How could a small helical protein grip a surface that mixes aromatic rings, exposed backbone and charges of both signs? Rings invite nonpolar partners, backbone needs well-aligned hydrogen bonds, and a charge that attracts one neighbor may repel the next. That was the problem posed by protease synthase and sporulation negative regulatory protein PAI 1, from Mucilaginibacter. Every structure and binding effect here was computed, and none was measured.

The target sequence: MVTIRKCNADDIPLVLDLAIKSYRETYEYLWDDRGDAYVSRFYSKEILEREIAMQGVSYFLVYTDGGAAGYFKTTENTLAPGENKDSLEIDKIYFLSQFKRKGIGKQVMLFIENLARVQHKTQLWLKVMDSSTAIPFYRAHGFTPVKSTRLDYPHMKDEFRVILTFTRRLNVLSSP

The starting 69-residue minibinder: DLAEKFGLSEEELKFLRSYIRNNEEWFKSRYGDDDDISFEELFEKVLEELKKSGLLERFLERVLSFPSS

Backbone model:
């Protein structure tokens, strides 16, 4: 049984713990410092407090019979080139390794599709490292790559600096 | 001094400066309200507006971070 719930401020300790653990399990290999500088900078209580209070940014917890399996984040506002109001971004989607390969990702994707349609969005988009093992999952859910960008971060290994932008059009002929 | 003003490291400023310069026309259209704004004036104005709106940290995350697996 998969249960998805929108977060509020009381959930911040749990979200932060899941975020740090799942990020390290997923992407520590990208970095010469195992991601320590990146996590220290971008995975903080202060950031979560601001974002949970922000319109257009939503965090969700994902539960299964075995407990809190992971979390995801969607965003609707435009801060950068290439973003538009008709798109919903899957900004983060992470599961702890023990909960992977149990069909949870599919259930989360169905939830996000419904959320996007209720918000009258016509497109989903996300960014994923070109080395990520999640790429087959995104392709299976109708995402295709539209852009490749080279990142210039301190401590990132040279062979892992390429990030892909994936998009998926939503069928607008479906009834509500 | 900009690093101290905005609570950023010098490396973060370097990346932000490069990002905004590479997309200068977009940022001018959104934040360059009037005048012959120089790049350095545009850059500081973008950071100031994002900080006032409480969005600076989110912008940093979007520019310098990436989504999940």

The binder met the target mainly through its second and fourth helices and its C-terminal tail. Each variant was built on the running best and compared with it.

Provided E57->K was present, the binder's predicted hold on the target loosened. In the fourth helix, the glutamate had formed a salt bridge with the target's R41 and rested against its I47. The variant could not be placed reliably, but lysine would presumably have turned that attraction into repulsion. E57 stayed.

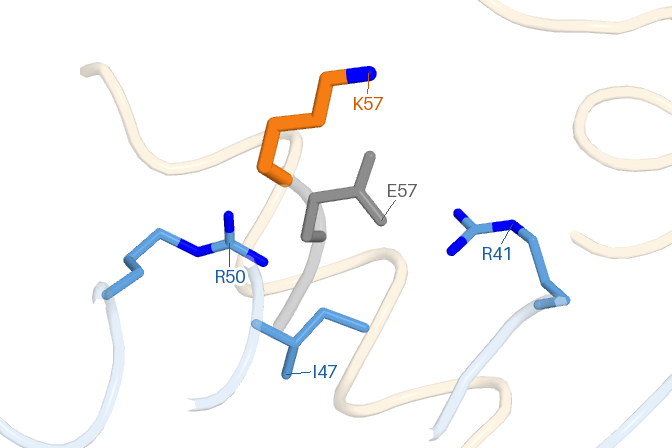
E57->K near the target's R41, I47 and R50, with the old side chain gray, the new one orange and target residues blue. In every panel, a dashed line is a polar contact in that particular model; the description keeps to bonds found in a majority of the models.

Introducing E11->D + P67->A brought an improvement in predicted binding. In the second helix, D11 touched the target's P154, where glutamate had found no lasting partner. In the tail, proline had only grazed the target, whereas A67 nestled against its L126 and made backbone hydrogen bonds with its Y27 and K127. Alanine has the amide hydrogen that proline lacks, which may have helped, though neither mutation was tested alone. Both entered the running best.

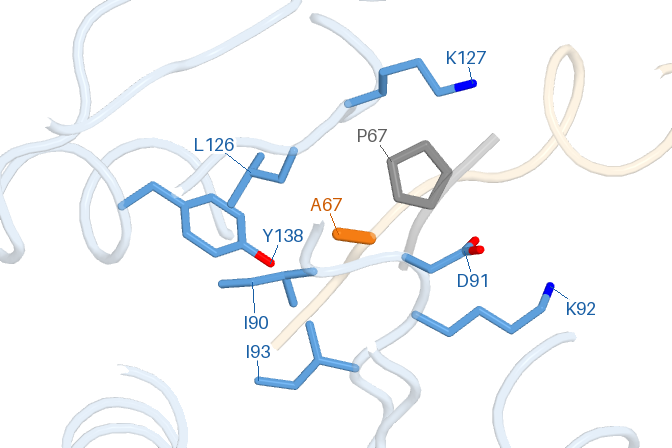
P67->A among target residues including I93, L126 and K127.

Given F59->M + A67->T, the binder was expected to bind worse. M59, in the fourth helix, kept phenylalanine's contact with the target's L79. T67 kept the backbone bonds and added a hydrogen bond to the target's Y138, but traded L126 for I90 and I93. The binder's R58 also lost its salt bridge to the target's E51. The cause remained unclear, and neither mutation was kept.

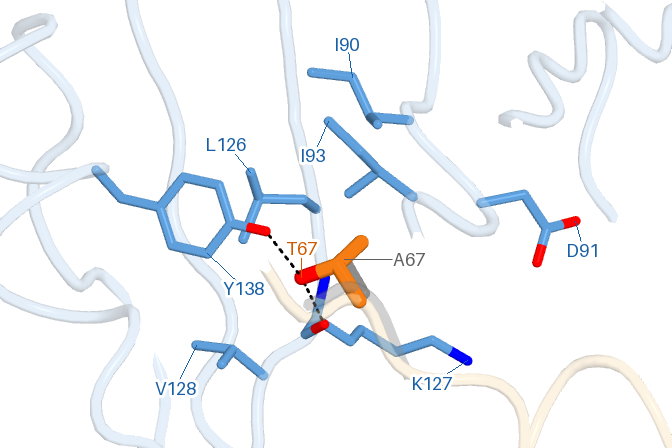
A67->T beside the target's I90, I93, K127 and Y138.

Swapped into the running best, E12->K + L64->S + F66->K severely impaired predicted binding. The second helix's E12 had paired with the target's R41, the fourth helix's L64 had lain against its F42 and Y153, and the tail's F66 had sat among its Y27, M129, L151 and I163. No dependable arrangement emerged. Reversing a charge while stripping away nonpolar surface was plausibly too much, and the variant was dropped.

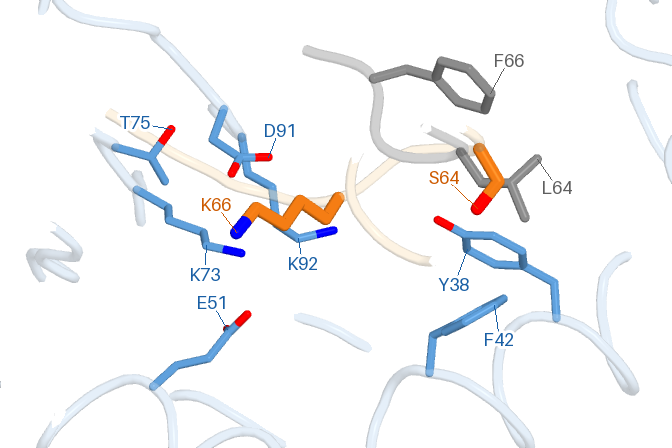
F66->K and L64->S laid onto the earlier design's pose, near the target's Y38, F42, D91 and K92.

For R58->A + F59->L, the computed effect on binding was unfavorable. R58 had bridged to the target's E51 and leaned on its M54 and L79, the latter shared with the binder's F59. Alanine could supply neither arginine's charge nor its reach, but with the complex poorly defined, the blame could not be divided. Both original residues stayed.

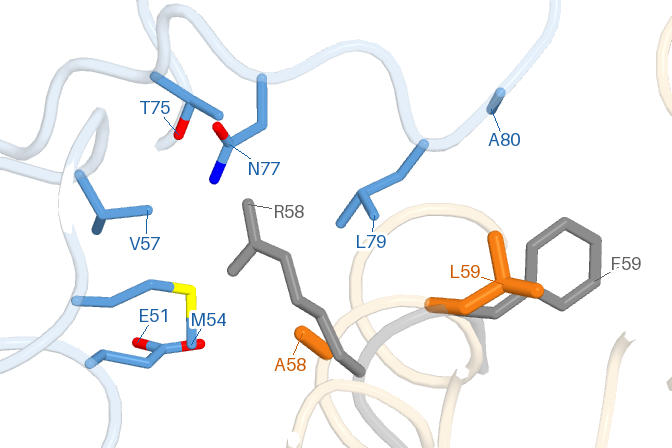
R58->A and F59->L near the target's E51, M54 and L79.

F15->H appeared detrimental to predicted binding. From the second helix, phenylalanine had covered the target's loop residues L151, D152 and Y153. The variant had no trustworthy placement, though the loss suggested that a smaller, more polar ring suited this patch less well. F15 was retained.

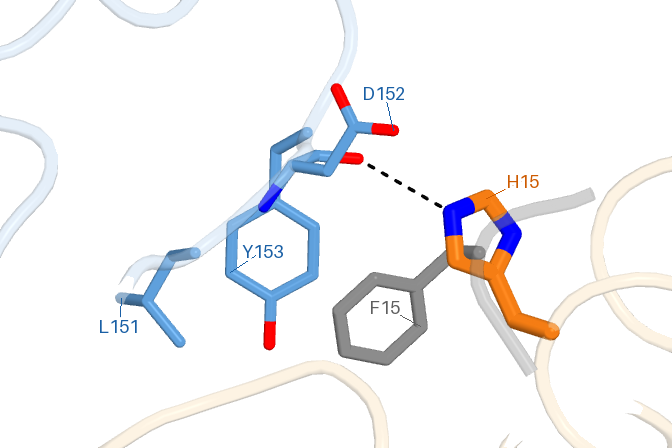
F15->H beside the target's L151, D152 and Y153.

With F15->D + L64->I + A67->V present, the modelled hold loosened sharply. No new contacts could be trusted. Aspartate replaced a ring with a negative charge near the target's D152, while isoleucine and valine branch close to the backbone and might have disturbed the hydrogen bonds at binder positions 64 and 67. All three were discarded.

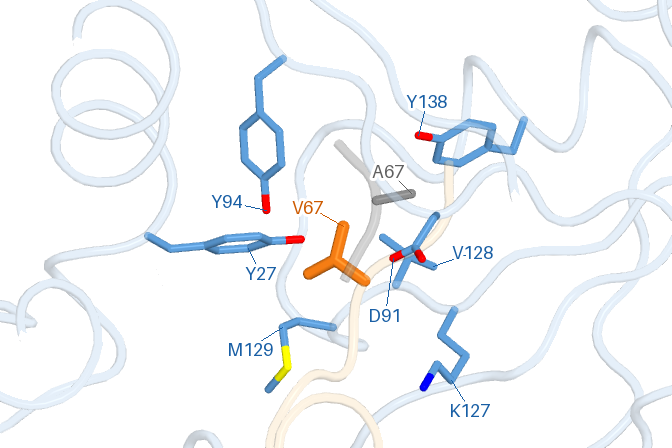
A67->V laid onto the earlier design's pose, near the target's Y27, K127 and Y138.

Introducing L64->W + F66->K + S69->V gave no real shift in predicted binding. Tryptophan kept the target's Y153 and reached its P154, but gave up F42 and the backbone bond to Y38. K66 left the nonpolar cluster for the target's K127, and the terminal residue went from faint contact to nothing steady. New hydrogen bonds from the binder's R30 and R58 to the target's T78 and T75 may have compensated. F66->K was thus tolerable in this company, but the running best stood.

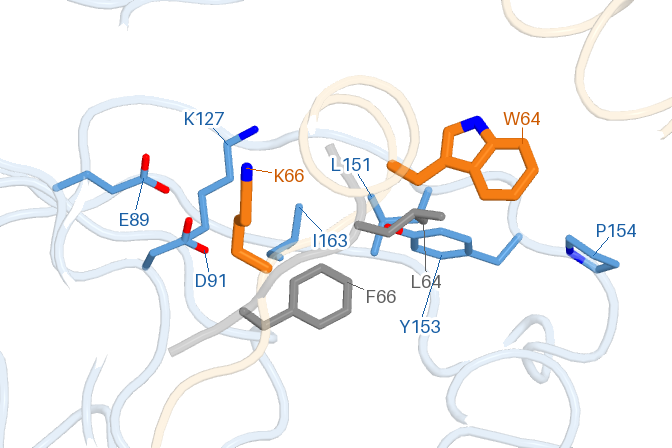
F66->K and L64->W near the target's K127, Y153 and P154.

Given N22->Q, the binder was expected to bind far better. Asparagine, in the second helix, had lacked a steady partner. Glutamine lay against the target's R150 and hydrogen-bonded to its backbone, so one extra methylene apparently brought the amide within reach. Elsewhere, the binder's S18 met the target's D152, and its E61 exchanged salt bridges with the target's K73 and K92 for one with R50. This became the running best.

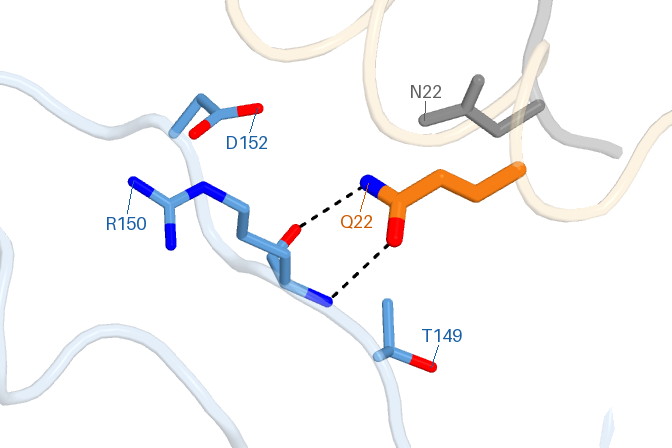
N22->Q beside the target's T149, R150 and D152.

Swapped in next, E12->D + V63->L + S68->A boosted predicted binding. D12 preserved the salt bridge to the target's R41, and position 63, in the fourth helix, still only brushed the target. In the tail, A68 kept serine's contacts with the target's Y27 and Y94 and its backbone pairing with I93, adding a backbone bond to Y138. The binder's Y19 and F66 also gained contact with the target's L151. No mutation could be credited individually, and all three were carried forward.

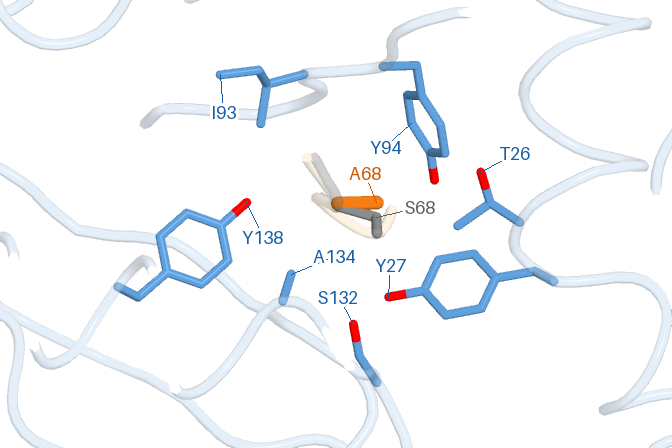
S68->A among the target's Y27, I93, Y94 and Y138.

For D12->Q + A67->F + A68->Y, the computed effect was strongly unfavorable. Glutamine removed the charge facing the target's R41, and large rings replaced the alanines whose backbone had bonded to its K127 and I93. Crowding seemed a likely cause, although no reliable complex was available to show it. None was kept.

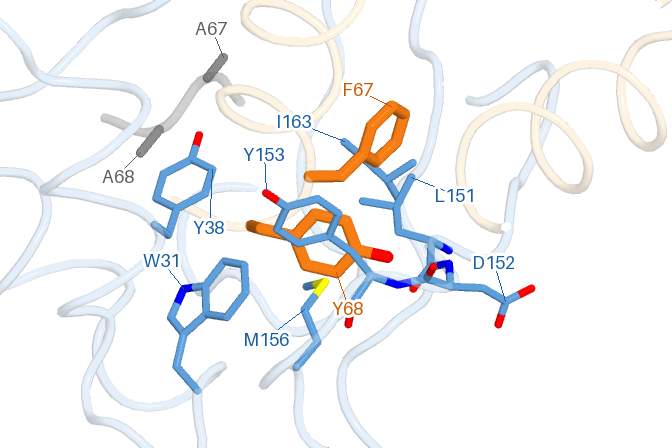
A67->F and A68->Y laid onto the earlier design's pose, near the target's W31, Y38 and Y153.

E61->R + L64->M appeared detrimental to predicted binding. In the fourth helix, glutamate had paired with the target's R50 while lying near its E51; arginine paired with E51 and faced R50 instead. Methionine kept leucine's contacts and added packing against the target's Y38. Meanwhile, the binder's F15, Y19 and Q22 lost contacts with the target's D152, L151 and K147, respectively. The pair was rejected.

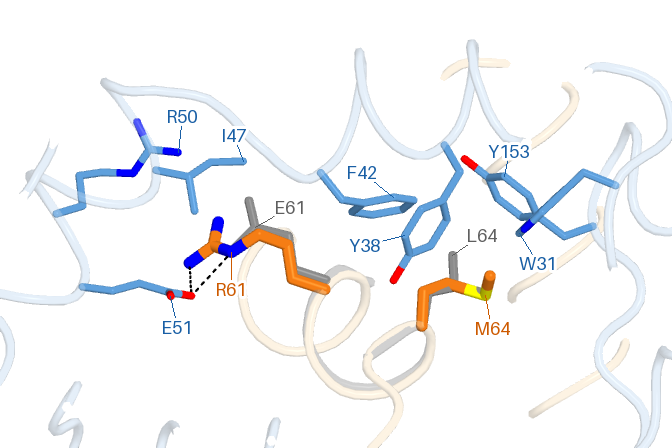
L64->M and E61->R near the target's Y38, F42, R50 and E51.

Provided L50->V + L64->Q was present, the predicted hold loosened greatly. L50, in the third helix, had scarcely reached the target's L79, so shortening it might have mattered more to the binder's own fold. Glutamine put a polar amide where leucine had met the target's F42 and Y153. The placement was too uncertain to separate these explanations, and both leucines stayed.

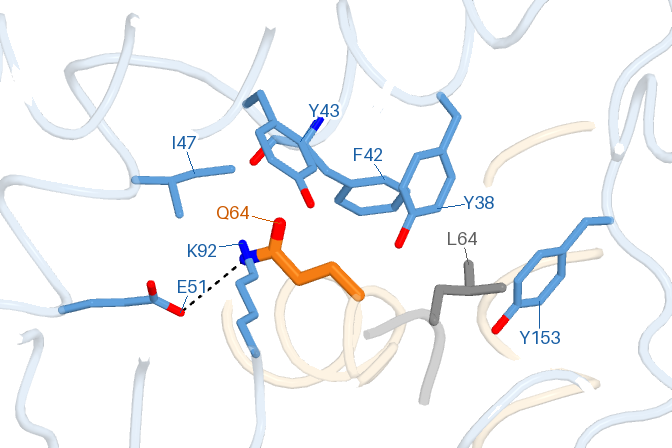
L64->Q near the target's Y38, F42 and Y153.

Introducing E61->R alone brought a decline in predicted binding. Arginine again kept contact with the target's F42 and I47 and switched its salt bridge from R50 to E51, while the binder's R58 lost its own bridge to E51. The neighborhood apparently preferred an acid here, and the earlier pair's decline did not need methionine to explain it. E61 remained.

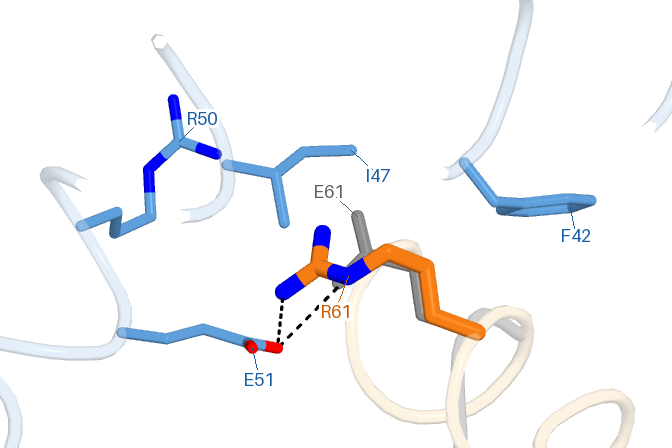
E61->R among the target's F42, I47, R50 and E51.

Given A68->L, the binder was expected to bind worse. Leucine kept alanine's contacts, reached the target's T26 and A134, and added backbone pairing with its Y94. However, the binder's F66 lost the target's Y38, and its A67 lost L126. The extra bulk may have nudged the neighboring tail residues out of position, so alanine was retained.

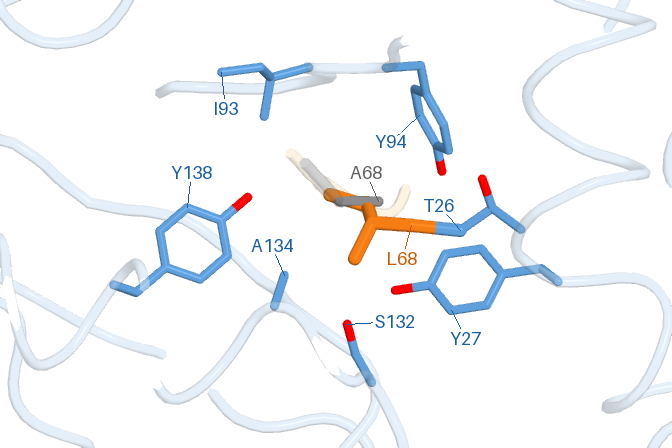
A68->L beside the target's T26, Y27, Y94 and A134.

Swapped into the running best, A67->K severely impaired predicted binding. Lysine kept alanine's backbone bonds and even formed salt bridges with the target's E89 and D91, so the contacts alone did not explain the loss. One possibility was the cost of stripping water from a long, charged side chain and confining it against the target's strands. A67 stayed.

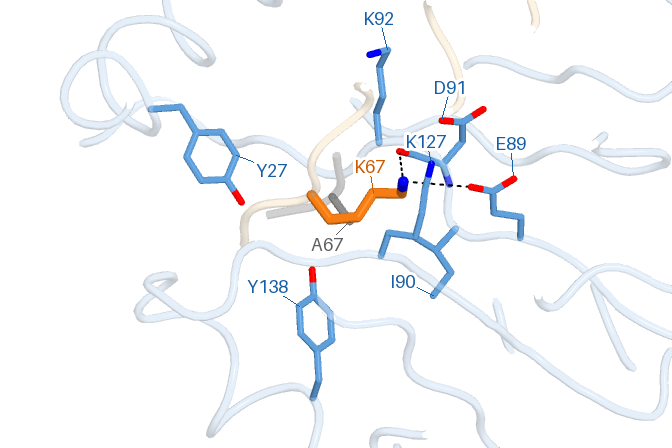
A67->K among the target's E89, I90, D91 and K127.

For S65->W, the computed effect was strongly unfavorable. At the start of the tail, serine had hydrogen-bonded to the target's D91. Tryptophan lost that bond and leaned on the target's K92, while the binder's F66 lost contact with the target's Y38. The position seemed better suited to a small hydroxyl than a bulky ring, and serine was kept.

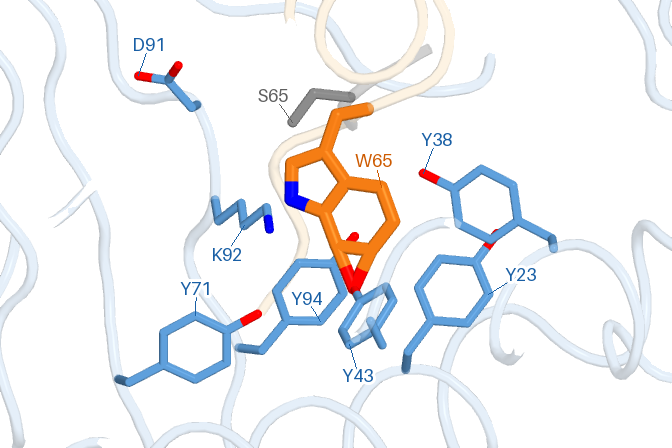
S65->W near the target's Y38, D91 and K92.

R58->M + E61->R + A67->Q appeared detrimental to predicted binding. Methionine kept contact with the target's M54 but surrendered the bridge to E51. R61 took up that bridge, while approaching the target's positive K73 and K92. Q67 added hydrogen bonds to the target's backbone from I90 through I93, yet the binder's F66 again lost the target's Y38. E61->R had already been unfavorable alone, so the others' roles stayed uncertain, and none was adopted.

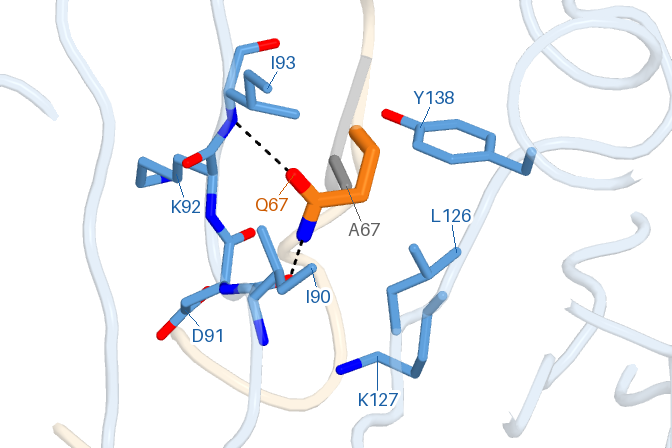
A67->Q beside the target's I90, D91, K92 and I93.

The best design overall carried E11->D + E12->D + N22->Q + V63->L + P67->A + S68->A. It had a confidently modelled interface and was predicted to bind far better than the start.

Its sequence: DLAEKFGLSEDDLKFLRSYIRQNEEWFKSRYGDDDDISFEELFEKVLEELKKSGLLERFLERLLSFAAS

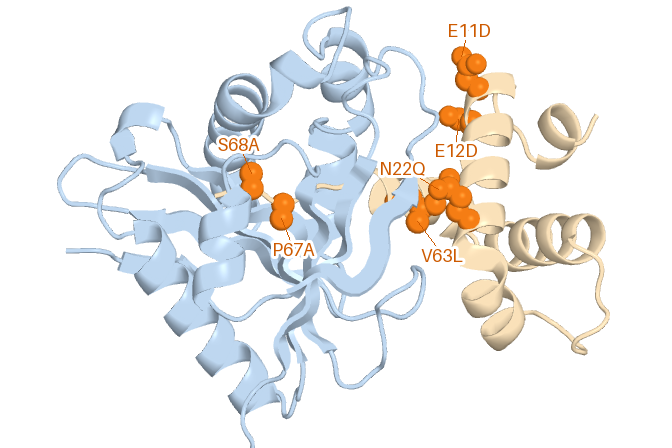
The whole final complex, with the target pale blue, the binder pale orange and side chains that differ from the start as orange spheres.

What, then, did this target want? In the binder's second helix, the predictions favored phenylalanine at 15 against the target's L151–Y153 loop, and glutamine at 22, long enough to reach the backbone of its R150. They favored acids at binder positions 57 and 61, facing the target's R41 and R50. Support for an acid at 12, also facing R41, and arginine at 58, facing the target's E51, came only from combined mutations. The same held for a sizeable nonpolar residue at 64, against the target's Y153. The binder's F66 filled a nonpolar cluster, although one variant managed without it.

In the tail, the predictions favored a small hydroxyl at 65 for the target's D91, and alanines at 67 and 68, whose backbone paired with its K127 and I93. They argued against reversing the binder's interface acids, making position 15 polar, or enlarging those small tail residues, even when a bigger side chain offered more contacts.